# Nanobody design against a probable 4-carboxymuconolactone decarboxylase

Target sequence: MEHINQFEKGLENRKKVLGASHVEKSWASADEFNRPMQKLVTEYCWGEIWGDDTLPFKTRSMLNLAMLTAMSQHHELAAHVKGALTNGVTKDEIRAVLMQASVYCGVPLALAAFRVASQAISAYEADAAKA

Starting nanobody, numbered sequentially along the chain: QVQLVESGGGLVQAGGSLRLSCAASGFTFSSRVMWWYRQAPGKEREWVAAIPSSGTSAWYADSVKGRFTISRDNAKNTVYLQMNSLKPEDTAVYYCNVSFSLRPLRLEEYWGQGTQVTVSA

Structure prediction before any mutation:
């Protein structure tokens, strides 16, 4: 089996997208039960996948918004709406992604995603005003 | 075969200092992030510090920031933990760690046997 060596790149990418504070909290709360998952997420998701420049971070964020909407993963959706804004996705683009999800996934599912996104955008703007 | 051997532990009074070492073999040390953890009696093992392969921009648990410094010597395959301003709550067995990710989504972790640090009031 070939070893992957992308942890450092993954940690950097995760911080760029989700923020250093968010990532530091994830590591601070890791225990023996979930530490292996945190190491794998950092290396595989953030290092190998997000580090593949075939798609830019902005595009990857928009893809995640659509997929997390489809799976009703609202906690992760809120985090990735904030990450999308950091990556240069605009509020208009977020709306367009969720409008497309309403056609392909269904209106009730998209309405729930709009509620989560509105709250995440407001929180992001509030944090930016405090900085 | 991956091996990690910690040393440098001992008994020290509060406010004192210790330097831990971890000698590594059986893998390409210079390409890997190295980790320090600790386990106090009756508690779960907790993360202390980590150092990238380059040796720069290390990161630390909040409880040790400003007091502990992790460093490495890639020529000697050795990682260090300089512990200053020690407190009784730093009393623990200190472990060196390295891990490898394998496809598909499998983690191999390696731990040393640990070195005891005891900080007396």
């Amino acid at each position: 089996m070939e070893h992957i060596n992308q942890f450092e790149k993954g940690l950097e990418n995760r911080k760029k997208v989700l923020g250093a504070s968010h990532v530091e909290k994830s590591w601070a709360s890791a225990d023996e039960f979930n530490r292996p998952m945190q190491k794998l997420v950092t290396e595989y998701c953030w290092g190998e996948i997000w580090g593949d420049d075939t798609l830019p971070f902005k595009t990857r964020s928009m893809l995640n918004l659509a997929m997390l909407t489809a799976m009703s993963q609202h906690h992760e959706l809120a985090a990735h709406v904030k990450g999308a804004l950091t990556n240069g996705v605009t509020k208009d683009e977020i709306r367009a992604v969720l409008m497309q999800a309403s056609v392909y996934c269904g209106v009730p599912l998209a309405l729930a995603a709009f509620r989560v996104a509105s709250q995440a955008i407001s929180a992001y703007e509030a944090d930016a005003a405090k900085a | 075969q991956v091996q990690l051997v910690e040393s440098g532990g001992g008994l020290v009074q509060a406010g004192g200092s210790l330097r831990l070492s971890c000698a590594a073999s059986g893998f390409t040390f210079s390409s890997r992030v190295m980790w320090w953890y600790r386990q106090a009696p009756g508690k779960e093992r907790e993360w202390v510090a980590a150092i990238p392969s380059s040796g720069t921009s290390a990161w630390y648990a909040d409880s040790v920031k400003g007091r502990f410094t992790i460093s490495r010597d890639n020529a000697k395959n050795t990682v260090y933990l300089q512990m200053n301003s020690l407190k009784p709550e730093d009393t623990a067995v200190y472990y060196c760690n390295v891990s490898f990710s394998l496809r598909p989504l499998r983690l191999e972790e390696y731990w040393g046997q640990g070195t005891q640090v005891t900080v007396s009031a």

All structures and outcomes here are model predictions, and none has been checked by experiment.

## CDR1 and CDR3 contacts

The first candidate puts histidine in place of the nanobody's Val33, threonine in place of Ser101 and isoleucine in place of Leu107. It scores far below the starting design, which remains the parent sequence. Val33 in CDR1 normally rests against target Glu8. In CDR3, Ser101 hydrogen-bonds to target Glu43 and the Ile4 backbone, while Leu107 lies on target Pro36, Lys39 and Leu40. The candidate has no reliably predicted binding mode, so no single swap can be blamed.

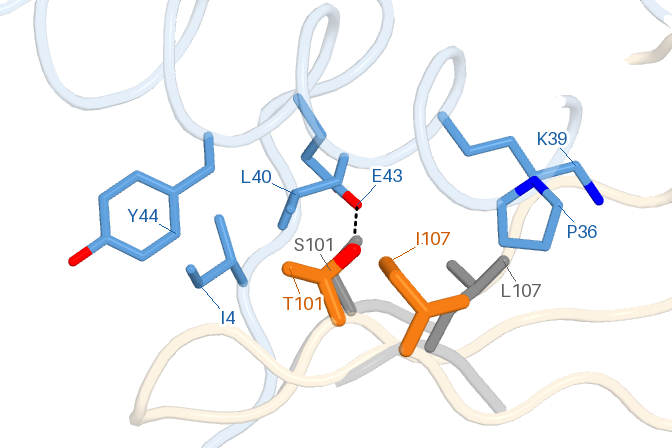
Thr101 and Ile107 near target Ile4, Pro36, Lys39, Leu40, Glu43 and Tyr44, with old side chains gray, new ones orange and target residues blue. Throughout, dashed lines are the polar contacts of just the one model drawn; the text counts only contacts that most of the models share.

## CDR2 beside target Leu11

With tyrosine in place of Trp59 in CDR2, computed binding goes up. The tryptophan touches target Phe7 and Leu11. The tyrosine gives up Phe7 but keeps Leu11, reaches Lys15, Glu24 and Trp27, and hydrogen-bonds to Lys15. A smaller ring with a hydroxyl probably suits this mix of hydrophobic and charged groups. Although CDR1 loses contacts with target Ile4 and Asn5, Tyr59 joins the parent sequence.

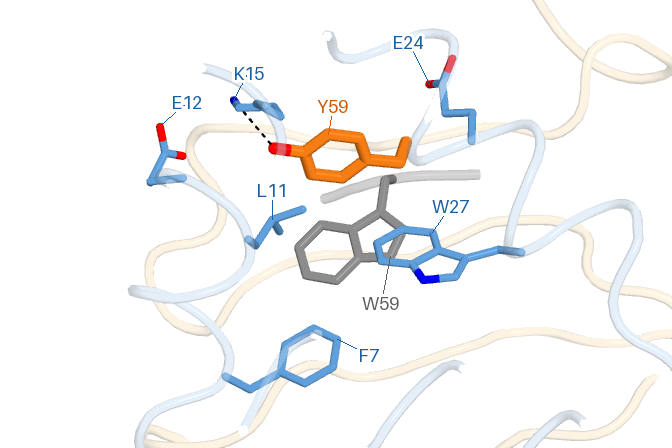
Tyrosine in place of Trp59, with target Phe7, Leu11, Glu12, Lys15, Glu24 and Trp27.

## CDR3 along target Ile4 and Tyr44

Glutamine in place of the nanobody's Ser101 is strongly disfavored by the calculation and is dropped. Serine pairs its backbone with target Ile4 and hydrogen-bonds to Glu43, whereas the glutamine candidate cannot be placed on the target with confidence. A longer polar side chain may be hard to accommodate here, though there is no modelled contact to confirm this.

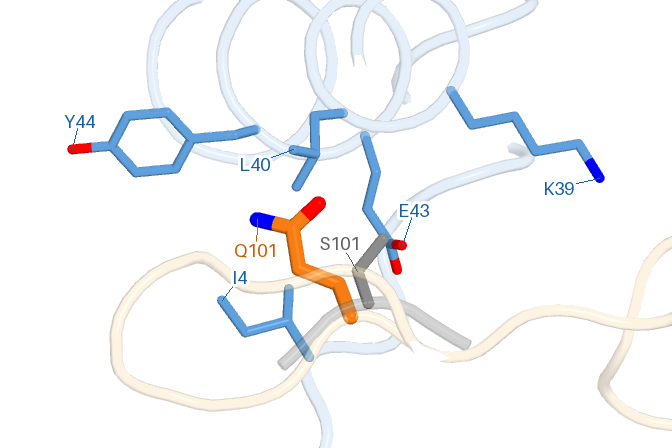
Glutamine in place of Ser101, with target Ile4, Lys39, Leu40, Glu43 and Tyr44.

Glycine in place of Arg103 in CDR3 makes the modelled interaction much weaker, so arginine stays. It lies against target Ile4 and Tyr44, hydrogen-bonds to Tyr44 through its backbone and forms a salt bridge with Glu48. Glycine supplies neither bulk nor charge and may loosen the loop, which could explain why no dependable complex emerges.

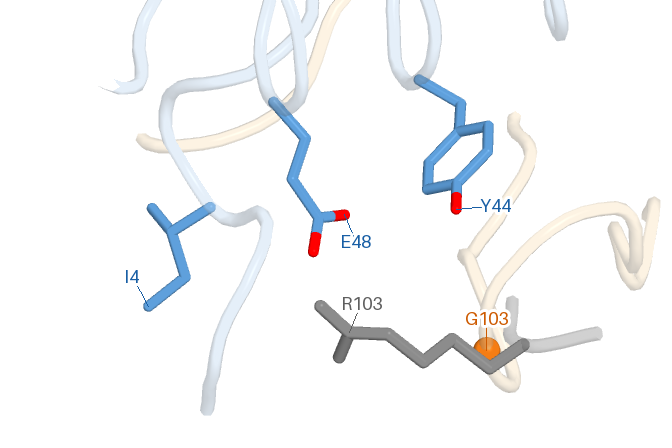
Glycine in place of Arg103, with target Ile4, Tyr44 and Glu48.

## CDR2 on the Glu8 helix

The candidate with leucine in place of Pro52 in CDR2 scores above the parent sequence. Proline touches only target Glu8, while leucine also reaches Leu11, a helical turn further on. The added hydrophobic contact is a likely source of the gain. CDR1 also recovers contact with target Asn5, and the nanobody's Ser99 hydrogen-bonds to target Lys39. Leu52 is carried forward.

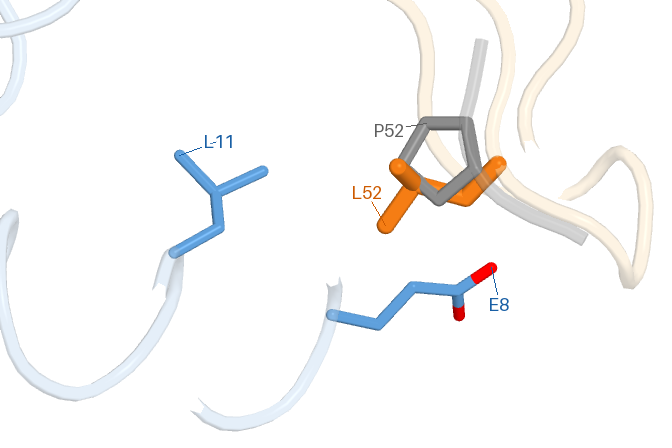
Leucine in place of Pro52, with target Glu8 and Leu11.

## CDR3 between the target's N-terminus and Tyr44

Computed binding goes down sharply with serine in place of the nanobody's Arg103, and the swap is discarded. Where arginine engages target Ile4, Tyr44 and Glu48, serine merely grazes Leu40. New contacts from the nanobody's Leu52 and Tyr59 to target Glu12 suggest that the whole binder shifts. As with glycine, the missing length and charge are the probable cause.

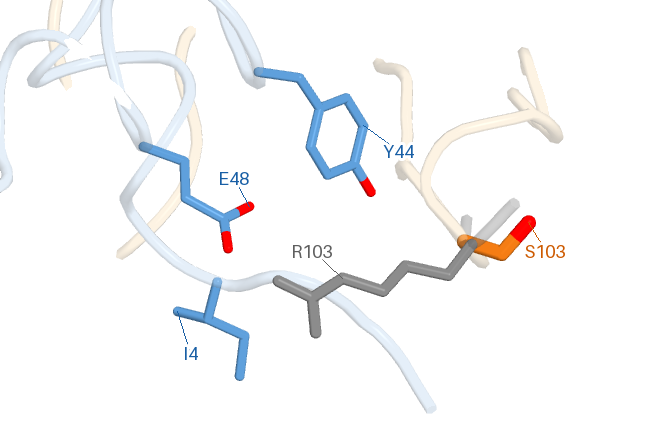
Serine in place of Arg103, with target Ile4, Tyr44 and Glu48.

Leucine in place of the nanobody's Ser101 is inferior by the score and is not kept. It preserves the backbone pairing with target Ile4 and nestles among Ile4, Leu40, Glu43 and Tyr44, but cannot hydrogen-bond to Glu43. The neighboring Leu102 and Arg103 of CDR3 also lose their backbone hydrogen bonds to target Tyr44. In this loop sequence, the extra packing apparently fails to repay those losses.

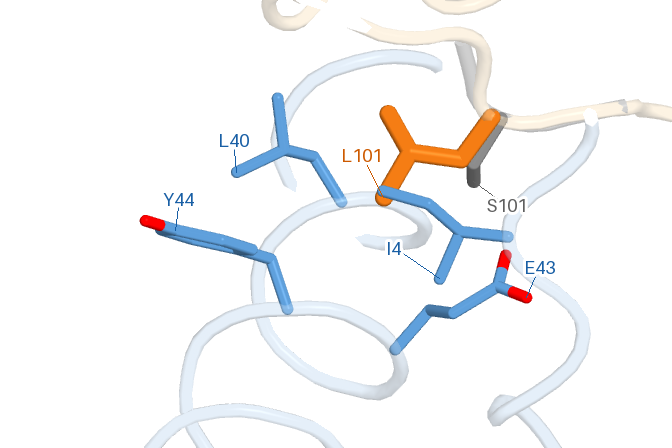
Leucine in place of Ser101, with target Ile4, Leu40, Glu43 and Tyr44.

Tyrosine in place of Leu102 in CDR3 leaves computed binding about level, and the parent sequence is unchanged. Both residues lie on target Met1 and His3 and hydrogen-bond to Tyr44 through the backbone, and the ring adds contact with Glu2. CDR1 meanwhile trades some contacts with the target's N-terminal loop for others. This spot seems to accept either an aliphatic or an aromatic side chain.

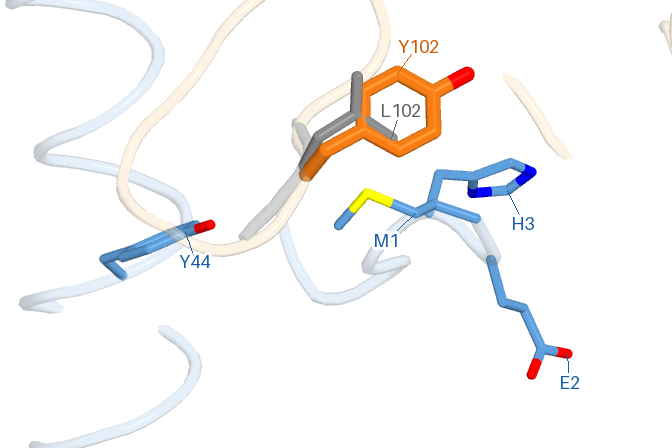
Tyrosine in place of Leu102, with target Met1, Glu2, His3 and Tyr44.

## CDR2 packing and the charge at the base of CDR3

A candidate with histidine in place of the nanobody's Leu52, aspartate in place of Tyr59 and glutamine in place of Glu109 is heavily disfavored by the calculation and set aside. Its position on the target is uncertain. In the parent sequence, Leu52 and Tyr59 cover target Leu11, Tyr59 also meets Lys15 and Trp27, and Glu109 forms salt bridges with target Arg35 and Lys39. The swaps make the hydrophobic cover more polar and remove that charge, and their effects cannot be separated.

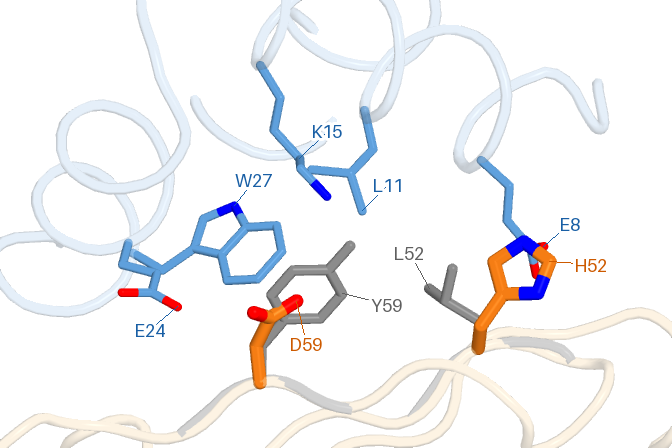
His52 and Asp59 laid onto the parent sequence's pose, with target Glu8, Leu11, Lys15, Glu24 and Trp27.

## The middle of CDR3

With tyrosine in place of the nanobody's Phe100, leucine in place of Ser101 and tyrosine in place of Leu102, the modelled interaction gets stronger. Tyr100 rests on target His3, as phenylalanine does. Leu101 exchanges the hydrogen bond to target Glu43 for packing among Ile4, Leu40, Glu43 and Tyr44, while Tyr102 stays on Met1 and His3. The backbones at 102 and 103 let go of target Tyr44, and Arg103 now pairs its backbone with target Glu2.

Alone, Leu101 is disfavored and Tyr102 is neutral, and Tyr100 has no separate test. The gain therefore belongs to the set, perhaps because the loop settles differently along the target's N-terminus. All three swaps enter the parent sequence.

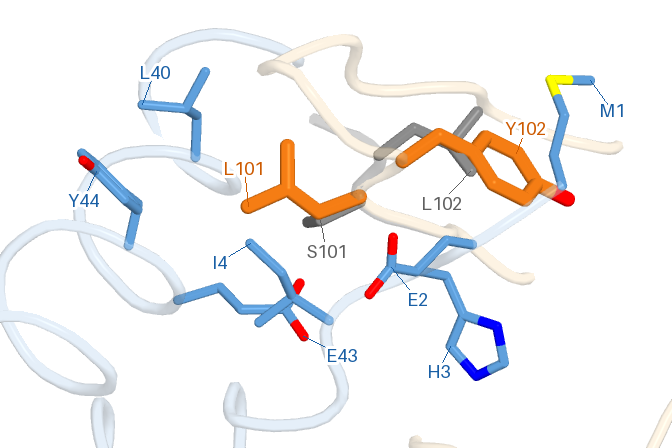
Leu101 and Tyr102, with target Met1, Glu2, His3, Ile4, Leu40, Glu43 and Tyr44.

Serine in place of Arg103, now in this revised loop, scores far below the parent sequence and is not retained. Arginine here pairs with the target's Glu2 backbone, lies on Glu2 and Ile4, and forms salt bridges with Glu2 and Glu48. Serine holds no lasting contact, and the nanobody's Leu52 also slips off target Leu11. A long, positive side chain again appears to suit this acidic corner.

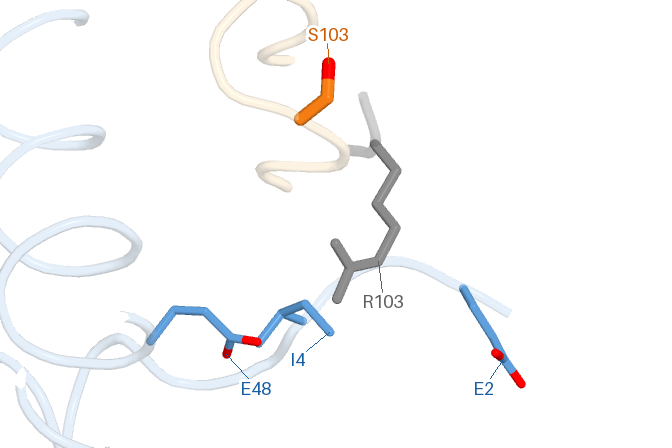
Serine in place of Arg103, with target Glu2, Ile4 and Glu48.

Lysine in place of the nanobody's Tyr100, isoleucine in place of Leu101 and alanine in place of Glu109 together send computed binding steeply down, and none is kept. No trustworthy arrangement of the complex is found. The candidate removes the ring on target His3, moves a branch closer to the backbone that pairs with Ile4, and deletes the charge facing Arg35 and Lys39. Any of these could contribute.

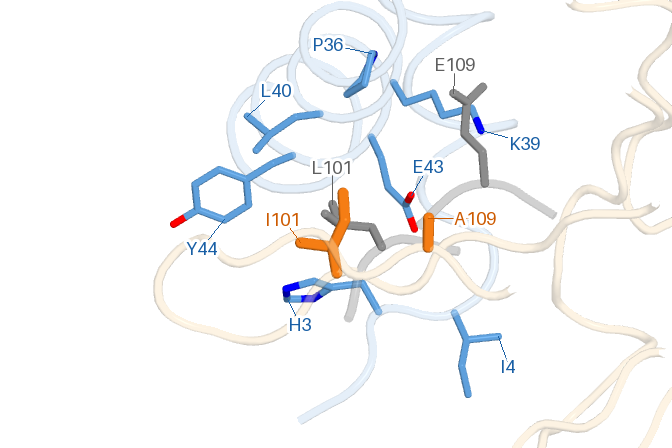
Ile101 and Ala109, with target His3, Ile4, Pro36, Lys39, Leu40, Glu43 and Tyr44.

Glycine in place of Pro104 in CDR3 scores on a par with the parent sequence, which keeps its proline. Neither residue is in sustained contact with the target. The adjacent Arg103 loses its packing on target Ile4 and its salt bridge with Glu48, while Tyr59 gains packing on target Lys15. That salt bridge alone is thus unlikely to explain the value of Arg103.

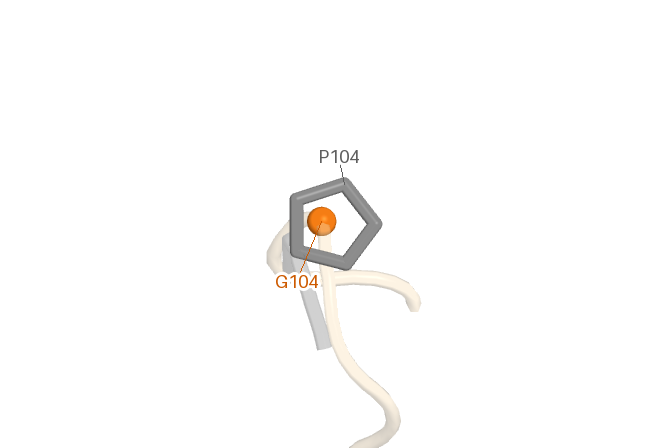
Glycine in place of Pro104, with no target residue close enough to be drawn.

## CDR2 at target Glu8

The modelled interaction gets far weaker with isoleucine in place of Ser53 in CDR2, so serine stays. Serine hydrogen-bonds to target Glu8 through both backbone and side chain. Isoleucine retains the backbone bond but sets a hydrocarbon against the glutamate, probably leaving its carboxylate less well satisfied. The nanobody's Ser99 also loses its hydrogen bond to target Lys39.

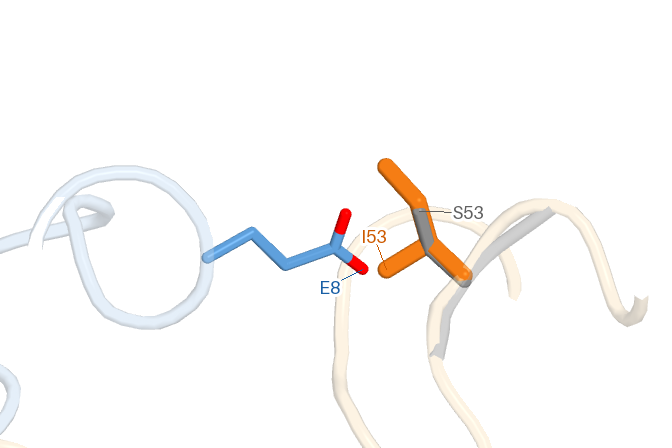
Isoleucine in place of Ser53, with target Glu8.

## CDR3 on the Pro36 helix

Isoleucine in place of the nanobody's Leu107 is disfavored by the calculation and is not adopted. Leucine lies on target Pro36 and Lys39, whereas isoleucine touches Pro36 and Leu40. Nearby, the nanobody's Arg106 and Glu109 stop packing against target Met1 and Arg35, respectively. Since the two side chains are equal in size, the position of the branch probably matters.

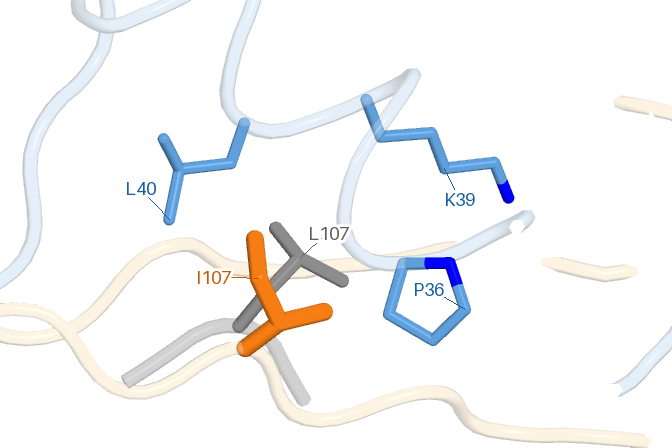
Isoleucine in place of Leu107, with target Pro36, Lys39 and Leu40.

## CDR1 at target Asn5

Serine in place of Arg32 in CDR1 is far inferior by the score, and arginine is retained. Arginine hydrogen-bonds to target Asn5, while the shorter serine makes no persistent contact. The nanobody's Glu109 also loses its packing on target Arg35. These modest changes do not fully explain so large a drop.

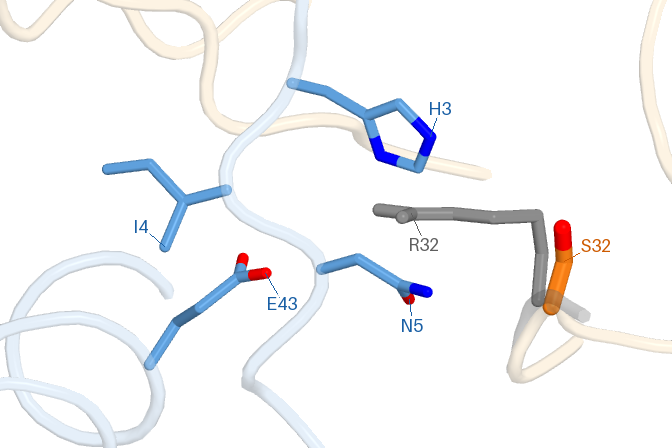
Serine in place of Arg32, with target His3, Ile4, Asn5 and Glu43.

## The whole interface

The best design carries Leu52, Tyr59, Tyr100, Leu101 and Tyr102. It scores far above the starting nanobody, and its interface is predicted with confidence.

Final sequence: QVQLVESGGGLVQAGGSLRLSCAASGFTFSSRVMWWYRQAPGKEREWVAAILSSGTSAYYADSVKGRFTISRDNAKNTVYLQMNSLKPEDTAVYYCNVSYLYRPLRLEEYWGQGTQVTVSA

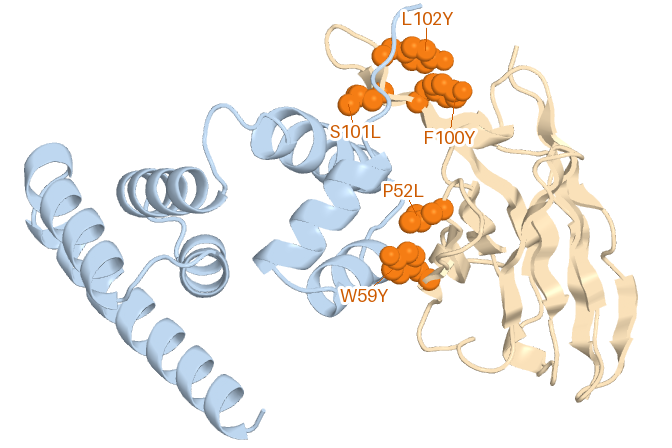
The final complex, with the target pale blue, the nanobody pale orange and side chains that differ from the start as orange spheres.

In CDR2, the predictions favor leucine at 52 over target Leu11, serine at 53 to hydrogen-bond with Glu8, and tyrosine at 59 spanning Leu11, Lys15 and Trp27. Along the target's N-terminus, they favor long, basic arginines at nanobody positions 32 and 103, and Tyr100, Leu101 and Tyr102 as a group. On the helix bearing target Pro36 and Lys39, they favor leucine at 107. The nanobody's Glu109 complements target Arg35 and Lys39, although it is only ever changed alongside other residues.

The predictions argue against shortening either arginine, a hydrophobic isoleucine at 53, isoleucine at 107, and glutamine or an unaccompanied leucine at 101. Positions 102 and 104 appear more forgiving.